# Fitting a nanobody to the helices of a MerR regulator

A phenylalanine sat at the heart of this binding site, beside a helical surface of leucines and isoleucines with charged residues around its rim. It belonged to the target, a MerR family transcriptional regulator from Pseudomonadota, and the binder was a nanobody of 121 residues. Every structure and effect described here came from a computer's prediction and assessment of the interface, and none was measured.

Target sequence: MQTDITLSFEEIVRIGQCRREWLLELIEEDIISIEGRPEQAQFSGFQLARVRRAARISRDFDAGIPALGLIMRLLDEVEELRKPRPQADAAETV

Starting nanobody: QWQLVESGGGLVQAGGSLRLSCTASGFTNRPIVVGWYRQTAGNEREWVAFIFIDGTEVYADSVEGRFTISRDNAKNTVYLQMNSLKPEDTAVYYCAALRLSEDGDPVNVYWGQGTPVTVSS

Here is the predicted structure of the unmutated complex.
Amino acid sequence: MQTDITLSFEEIVRIGQCRREWLLELIEEDIISIEGRPEQAQFSGFQLARVRRAARISRDFDAGIPALGLIMRLLDEVEELRKPRPQADAAETV
Amino acid sequence: QWQLVESGGGLVQAGGSLRLSCTASGFTNRPIVVGWYRQTAGNEREWVAFIFIDGTEVYADSVEGRFTISRDNAKNTVYLQMNSLKPEDTAVYYCAALRLSEDGDPVNVYWGQGTPVTVSS
Repeated sequence: MQTDITLSFEEIVRIGQCRREWLLELIEEDIISIEGRPEQAQFSGFQLARVRRAARISRDFDAGIPALGLIMRLLDEVEELRKPRPQADAAETV
Repeated sequence: QWQLVESGGGLVQAGGSLRLSCTASGFTNRPIVVGWYRQTAGNEREWVAFIFIDGTEVYADSVEGRFTISRDNAKNTVYLQMNSLKPEDTAVYYCAALRLSEDGDPVNVYWGQGTPVTVSS
């Protein structure tokens, strides 16, 4: 039996306090990845967190959807690069 | 104290050129993106151009082909070269930067004070 919280598209819109059209644009730009059609998709708590982060950035930096998509991808890359490395002293570049 | 300071604004004739500078101080890490915005009296601020940490440049349709954003990392400075200026480009120009904190969760947006540009016909 599934015990994790999953959310519908309408619940993401309500909880994330965003416009439906804006969320669809996030999906179209692959800022939020889903399977199938948005109106039938199930959303995880992780995806809700991504919607909320995108909303904060959009509010504070007002950049339009394509730029927001690049911001989100670069933030993912920065977080990936911040993982611990076993040989940090030999890679002192940039 | 992390600060952005714009300079280079002024009065110019239509068809002329200006170069704006946005110099950062107090930076420990490069911003994810630095952008230029502009605002006319009584209107909302609108984005103009962005330069991303990976070098990608993005322009608003109204300035593409006329404006160029660039970066000098040694000077912690982002430039906006504005060519073929029109009276409609008259605005206060602001620089803004988005930074990911060292702890990785809150993003922070910083704004400069603005530099006025007037384009006369």

Residues were numbered sequentially along each chain, with no antibody numbering scheme. In the starting model, all three of the nanobody's binding loops, CDR1, CDR2 and CDR3, met that phenylalanine, target Phe61, while Tyr37 of the nanobody framework formed a hydrogen bond to its backbone. Each mutant was made from the best design so far, called the parent, and compared with it.

## CDR3 and the charged rim

Ala97Val left predicted affinity about where it was. This CDR3 position only grazed target Phe61 with either side chain, so the extra methyl groups of valine added no real packing. The starting design remained the parent.

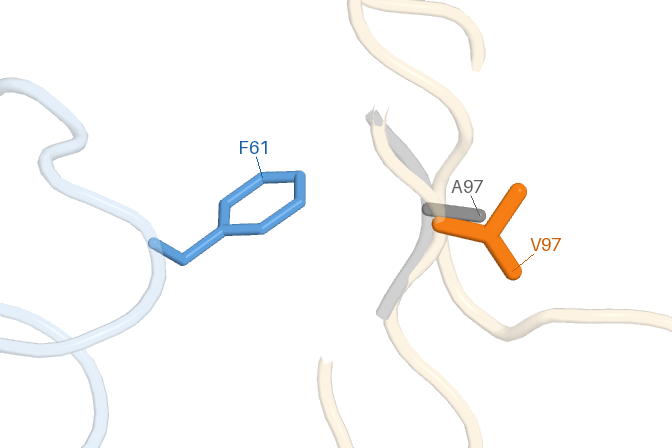
Ala97Val beside target Phe61, with the old side chain in gray, the new one in orange and the target in blue. Each close-up shows one of several predicted models, with close polar atoms joined by dashes; the description keeps to bonds found in a majority of the models.

With Glu102Leu + Asp105Gly, predicted affinity fell. Both acidic CDR3 residues had lain at the rim, Glu102 just reaching target Arg82 and Asp105 just reaching target Arg53. The mutant could not be placed on the target with confidence. Removing negative charge near arginines may have mattered in this parent, but such faint contacts did little to explain the drop.

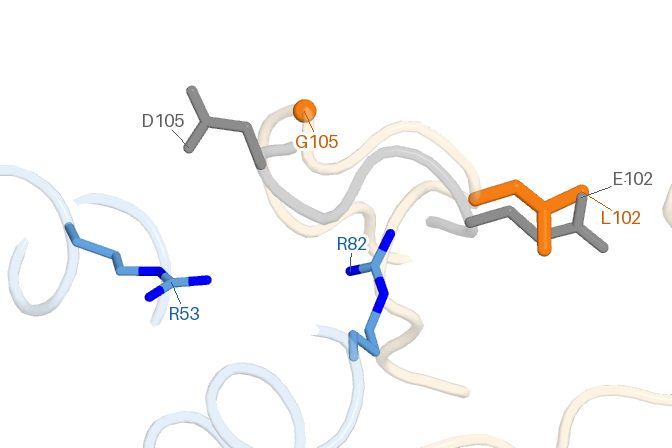
Glu102Leu and Asp105Gly with target Arg53 and Arg82.

Leu100Trp + Val109Arg was expected to be a far weaker binder. In the parent's CDR3, Leu100 rested on target Leu75 and Val78, and Val109 on target Asp60 and Phe61. No reliable complex emerged for the mutant. A bulky indole against the helix or a charge beside the phenylalanine could each have disrupted the fit.

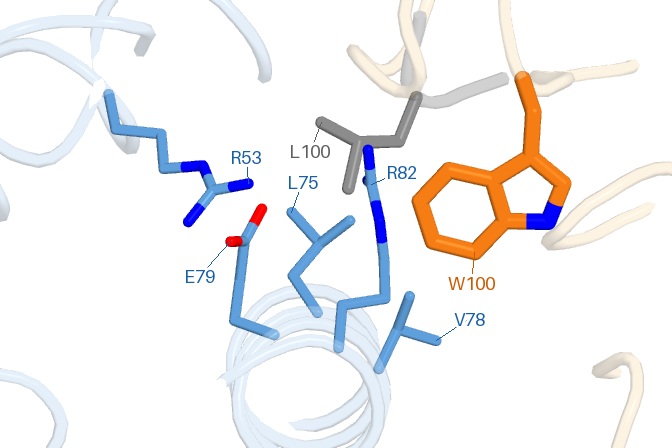
Leu100Trp with target Arg53, Leu75, Val78, Glu79 and Arg82.

On its own, Asp105Gly made no appreciable difference to predicted affinity, and it was not kept. Glycine gave up the aspartate's glancing contact with target Arg53 at no evident cost. The earlier drop therefore seemed to need Glu102Leu, either alone or in that pairing.

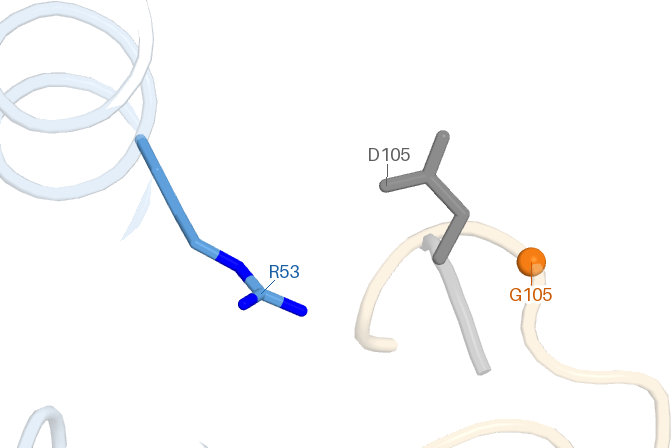
Asp105Gly near target Arg53.

Predicted affinity dropped for Leu100Thr + Glu102Arg, and the mutant's position on the target was uncertain. Threonine, shorter and more polar than leucine, probably covered target Leu75 and Val78 less well, while the new arginine may have put a like charge near target Arg82. The two effects could not be separated.

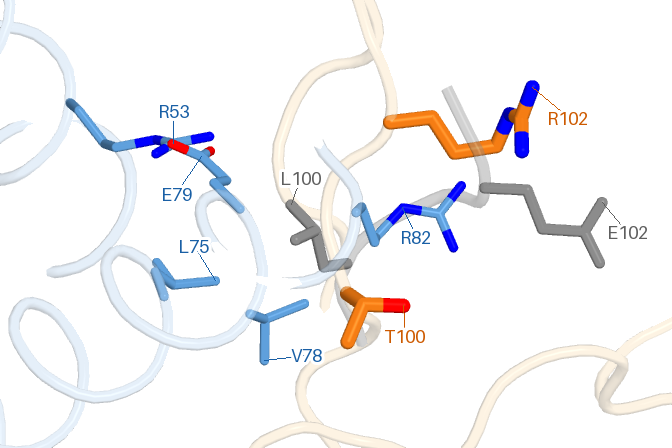
Leu100Thr and Glu102Arg with target Arg53, Leu75, Val78, Glu79 and Arg82.

## Around the target's phenylalanine

Gly35Asn + Leu98Val was expected to bind more weakly. Gly35 in CDR1 had only brushed target Phe61, whereas Leu98 in CDR3 lay against target Ile57, Phe61 and Ile71. With no trustworthy model of the mutant complex, the cause stayed open: valine may have been too short to span that hydrophobic cluster, or asparagine too polar to sit beside it.

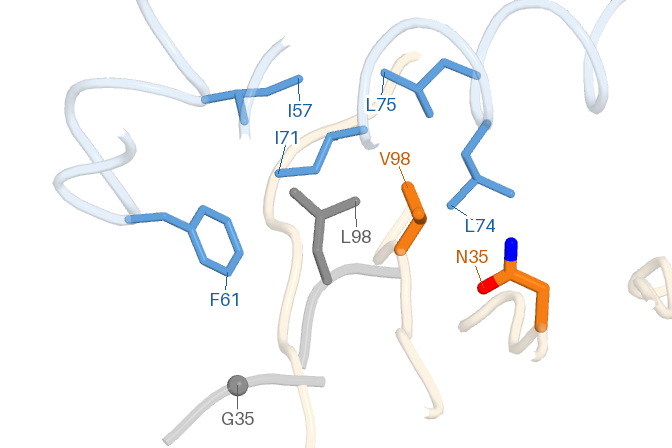
Gly35Asn and Leu98Val with target Ile57, Phe61, Ile71, Leu74 and Leu75.

Val33Ala sent predicted affinity sharply down. The parent's valine, in CDR1, nestled against target Phe61 and Ile71, and the alanine mutant had no convincing bound arrangement. Only two methyl groups had been removed, which suggested that they filled an important space in the hydrophobic core of the interface.

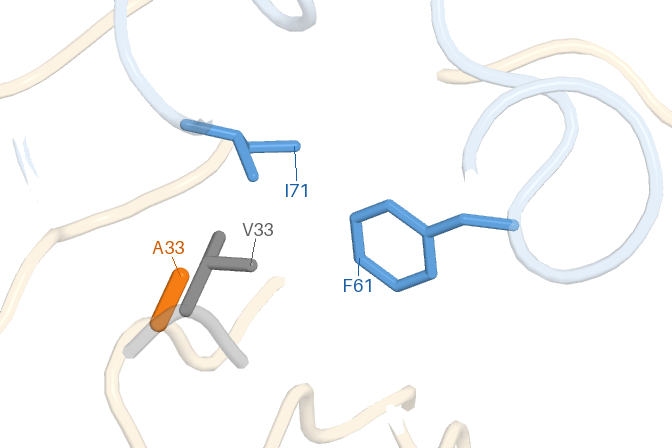
Val33Ala with target Phe61 and Ile71.

## The CDR2 face and its neighbors

Asp54Asn + Thr56Arg was expected to bind about as well as the parent, which stayed in place. In CDR2, position 54 still leaned on target Leu74 and position 56 on target Leu70. Losing a negative charge and adding a positive one left that packing intact, so these contacts appeared to depend little on charge.

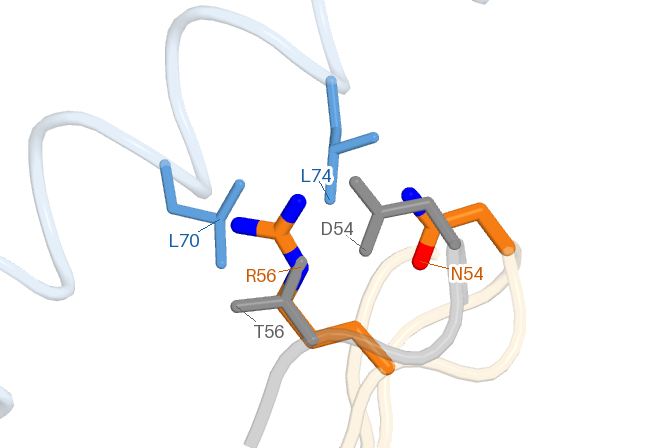
Asp54Asn and Thr56Arg with target Leu70 and Leu74.

For Phe50Tyr + Val109Lys, predicted affinity fell steeply. Phe50 in CDR2 had covered target Phe61, Ala63 and Ala67, and Val109 had met target Asp60 and Phe61, but the mutant gave no dependable structure to compare. As with arginine earlier, a long, positive side chain at binder position 109 accompanied a large loss. That cast suspicion on the lysine without isolating it.

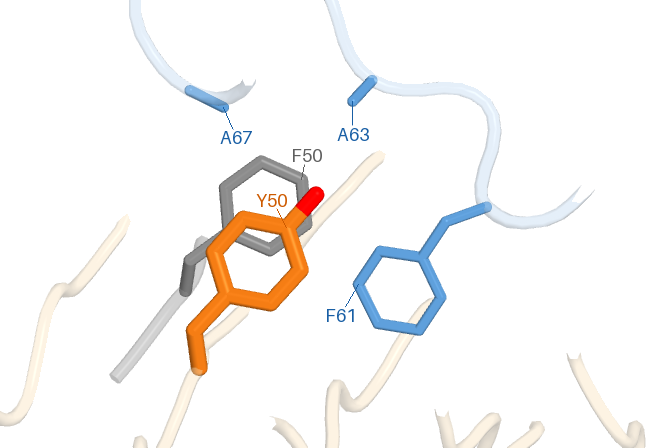
Phe50Tyr with target Phe61, Ala63 and Ala67.

Phe52Trp produced what was expected to be a much weaker binder. This CDR2 phenylalanine lay along a target helix, across Ala67, Leu70, Ile71 and Leu74. With tryptophan, the nanobody no longer settled into a clear position. Both side chains were aromatic, so the likely problem was the size or shape of the larger ring system.

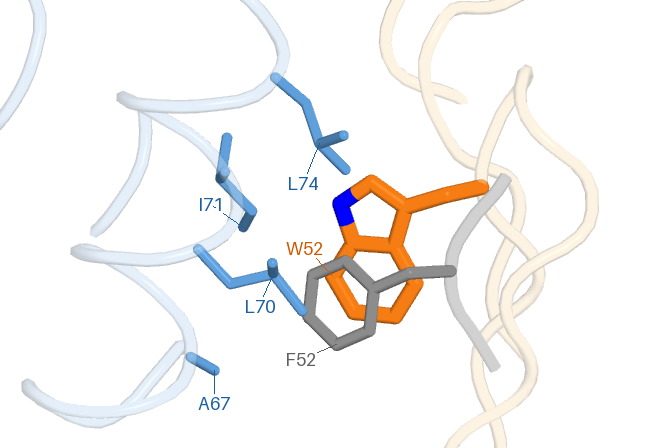
Phe52Trp with target Ala67, Leu70, Ile71 and Leu74.

With Phe50Tyr + Glu102Leu, predicted affinity rose, and this mutant became the parent. Tyr50 held on to target Phe61 and Ala67 but no longer packed against Ala63, and Leu102 had no lasting contact. Elsewhere, framework Trp111 came to rest on target Phe61 and Asp62, while binder Leu98 lost target Ile71. A small shift around the phenylalanine may have helped, though neither substitution could be credited alone. Both had appeared in pairs predicted to be weaker, a reminder of how little a pair revealed about its members.

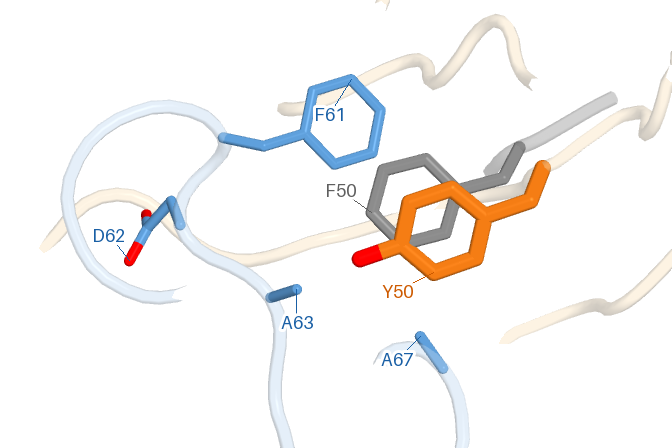
Phe50Tyr with target Phe61, Asp62, Ala63 and Ala67.

Val33Leu caused a large fall in predicted affinity. The valine's fit against target Phe61 and Ile71 gave way to a complex that could not be modelled reliably. Since both smaller alanine and larger leucine fared badly, this CDR1 position seemed to need valine's particular size and shape as well as its hydrophobicity.

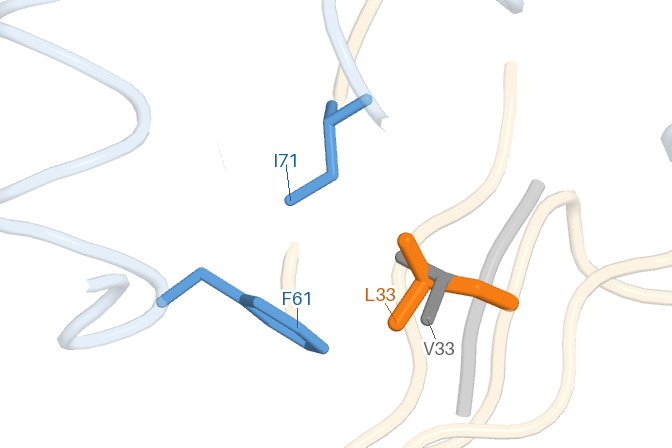
Val33Leu with target Phe61 and Ile71.

Val58Met raised predicted affinity by a wide margin and was carried forward. Valine at this CDR2 position had made no consistent contact, whereas methionine reached target Ala67 and Leu70. Its longer, flexible side chain probably extended the hydrophobic interface onto surface that valine could not cover. That apparently outweighed the loss of contact between binder Phe52 and target Ile71.

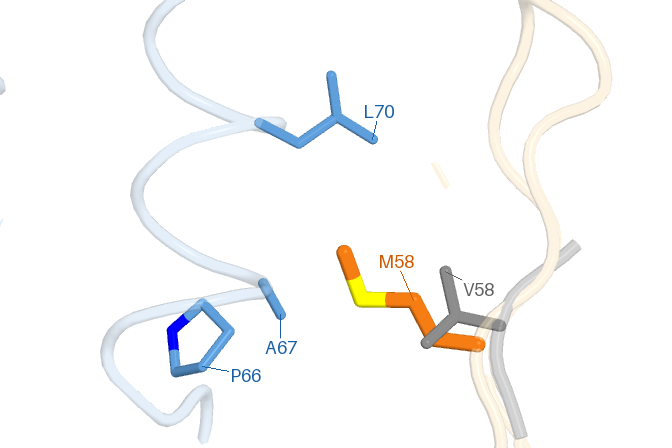
Val58Met with target Pro66, Ala67 and Leu70.

## Loop edges and the core between them

Asp105Gly + Pro106Lys was expected to be a stronger binder and took over as parent. By this stage, binder Asp105 had formed a salt bridge with target Arg56, which Pro106 also skimmed. In the mutant, Gly105 only grazed target Arg53 and Lys106 had no stable partner. Binder Leu100 also lost its packing on target Arg82, and binder Gly104 its backbone hydrogen bond to target Arg53. These contacts did not explain the gain, though adding glycine and removing proline may have let CDR3 relax.

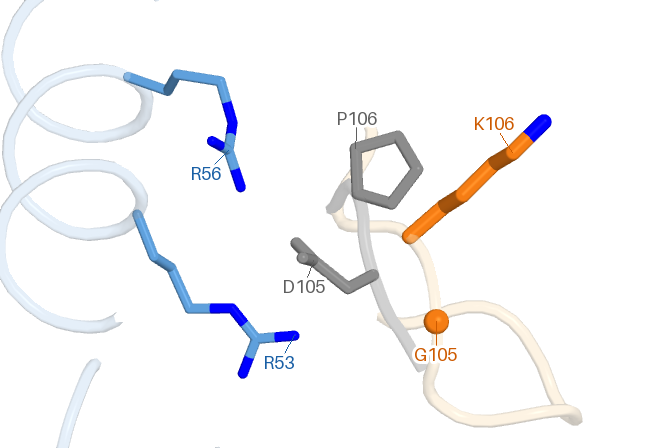
Asp105Gly and Pro106Lys with target Arg53 and Arg56.

Asn29Gly + Tyr50Phe lowered predicted affinity. In CDR1, glycine lost the asparagine's faint touch on target Arg82. Phe50 met target Phe61 and Ala67 as tyrosine had, but in the framework, Tyr37 stopped packing on target Asp62 and Trp111 on target Phe61. The Trp111 contact had thus arrived and departed with Tyr50, hinting that the hydroxyl influenced how the nanobody sat, although a second substitution was present each time.

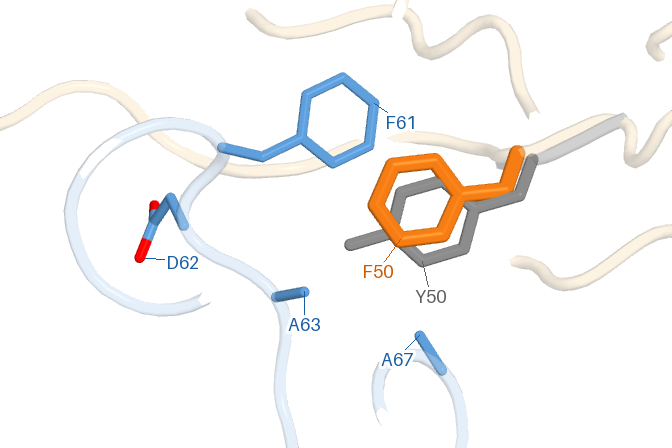
Tyr50Phe with target Phe61, Asp62, Ala63 and Ala67.

The Arg30Tyr + Val33Leu mutant was expected to bind far more weakly. Position 30 in CDR1 had no persistent contact before or after. Leu33 still reached target Phe61 and Ile71, but the packing of binder Tyr37 on target Asp62 and of binder Trp111 on target Phe61 disappeared. Given its earlier effect alone, leucine was the likelier cause, perhaps by wedging the surfaces apart.

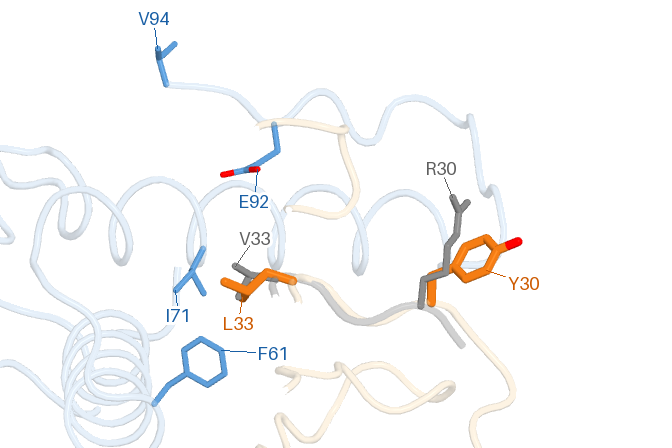
Arg30Tyr and Val33Leu with target Phe61, Ile71, Glu92 and Val94.

Predicted affinity held steady with Glu57Ile + Leu102Arg, so the parent was retained. Position 57 in CDR2 found no regular partner with either side chain, and position 102 stayed at the fringe of target Arg82. Both probably lay too far from the core for their charges to matter much in this parent.

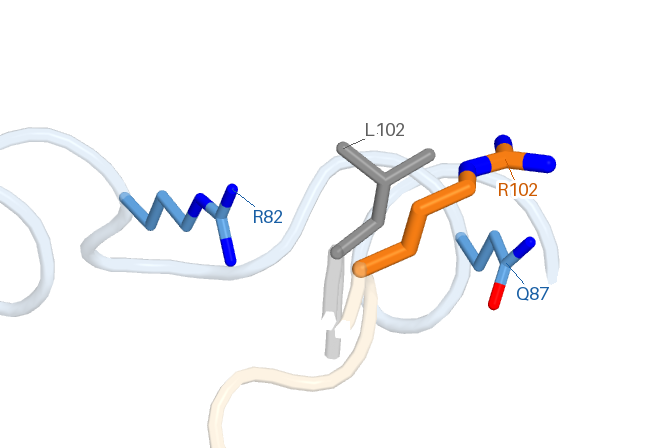
Leu102Arg with target Arg82 and Gln87.

Gly35Met + Leu100Tyr brought predicted affinity down, leaving the parent unchanged. Met35 pressed on target Phe61, while Tyr100 kept the leucine's contacts with target Leu75, Val78 and Glu79, reached Arg82 and hydrogen bonded to Glu79. Binder Trp47 also met target Asp62, and binder Tyr50 gained hydrogen bonds to the backbone of target Phe61 and Asp62. However, binder Tyr37 lost both its hydrogen bond to target Phe61 and its packing on Asp62, and binder Leu98 left target Ile71. The added bulk may have displaced interactions worth more than the new ones.

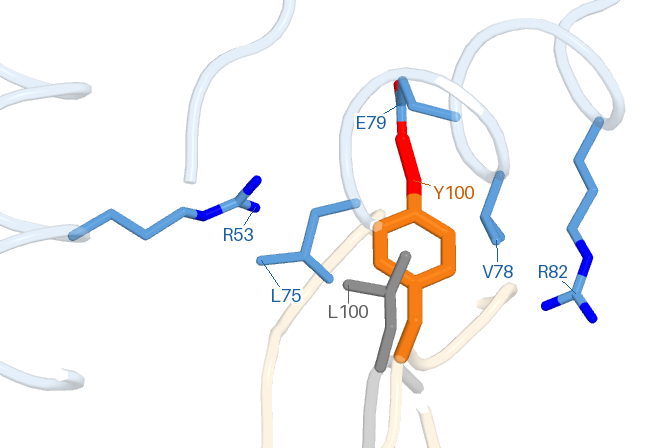
Leu100Tyr with target Arg53, Leu75, Val78, Glu79 and Arg82.

## The whole interface

The best design of the series carried Phe50Tyr + Val58Met + Glu102Leu + Asp105Gly + Pro106Lys. It was expected to be a far stronger binder than the starting nanobody, and its interface was modelled with confidence.

Final nanobody: QWQLVESGGGLVQAGGSLRLSCTASGFTNRPIVVGWYRQTAGNEREWVAYIFIDGTEMYADSVEGRFTISRDNAKNTVYLQMNSLKPEDTAVYYCAALRLSLDGGKVNVYWGQGTPVTVSS

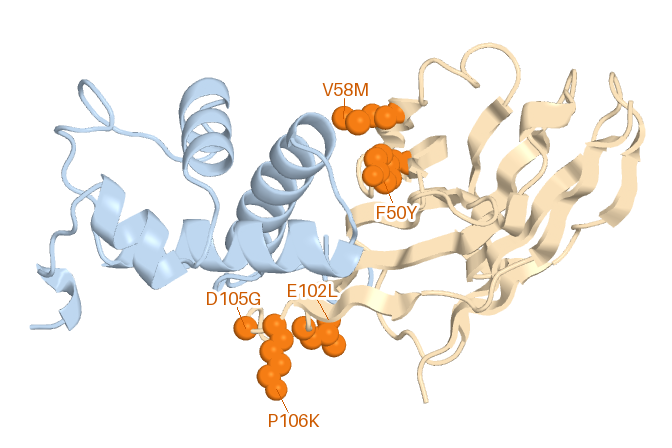
The final complex, with the target in pale blue, the nanobody in pale orange and side chains that differ from the start as orange spheres.

The predictions favored a close hydrophobic enclosure of target Phe61, built from binder Val33, Tyr50, Ala96, Leu98, Val109 and Trp111. Polar framework contacts bordered it: Tyr37 and Trp111 hydrogen bonded to the target backbone, and Arg45 formed a salt bridge with target Asp62. Along the target helix, they favored phenylalanine at binder position 52, leucine at 100 and methionine at 58, the clearest single gain, with binder Ile32 also covering target Leu74, Leu75 and Val78.

Binder positions 54, 56, 57 and 105 tolerated changes of charge, while results at 102 depended on context. The clearest things to avoid were resizing Val33 and enlarging Phe52. Evidence from paired substitutions also argued against positive charge at 109 and against replacing Gly35, Leu98 or Leu100. Overall, the predictions favored preserving the snug core and reaching uncovered hydrophobic surface beside it with a longer, flexible side chain.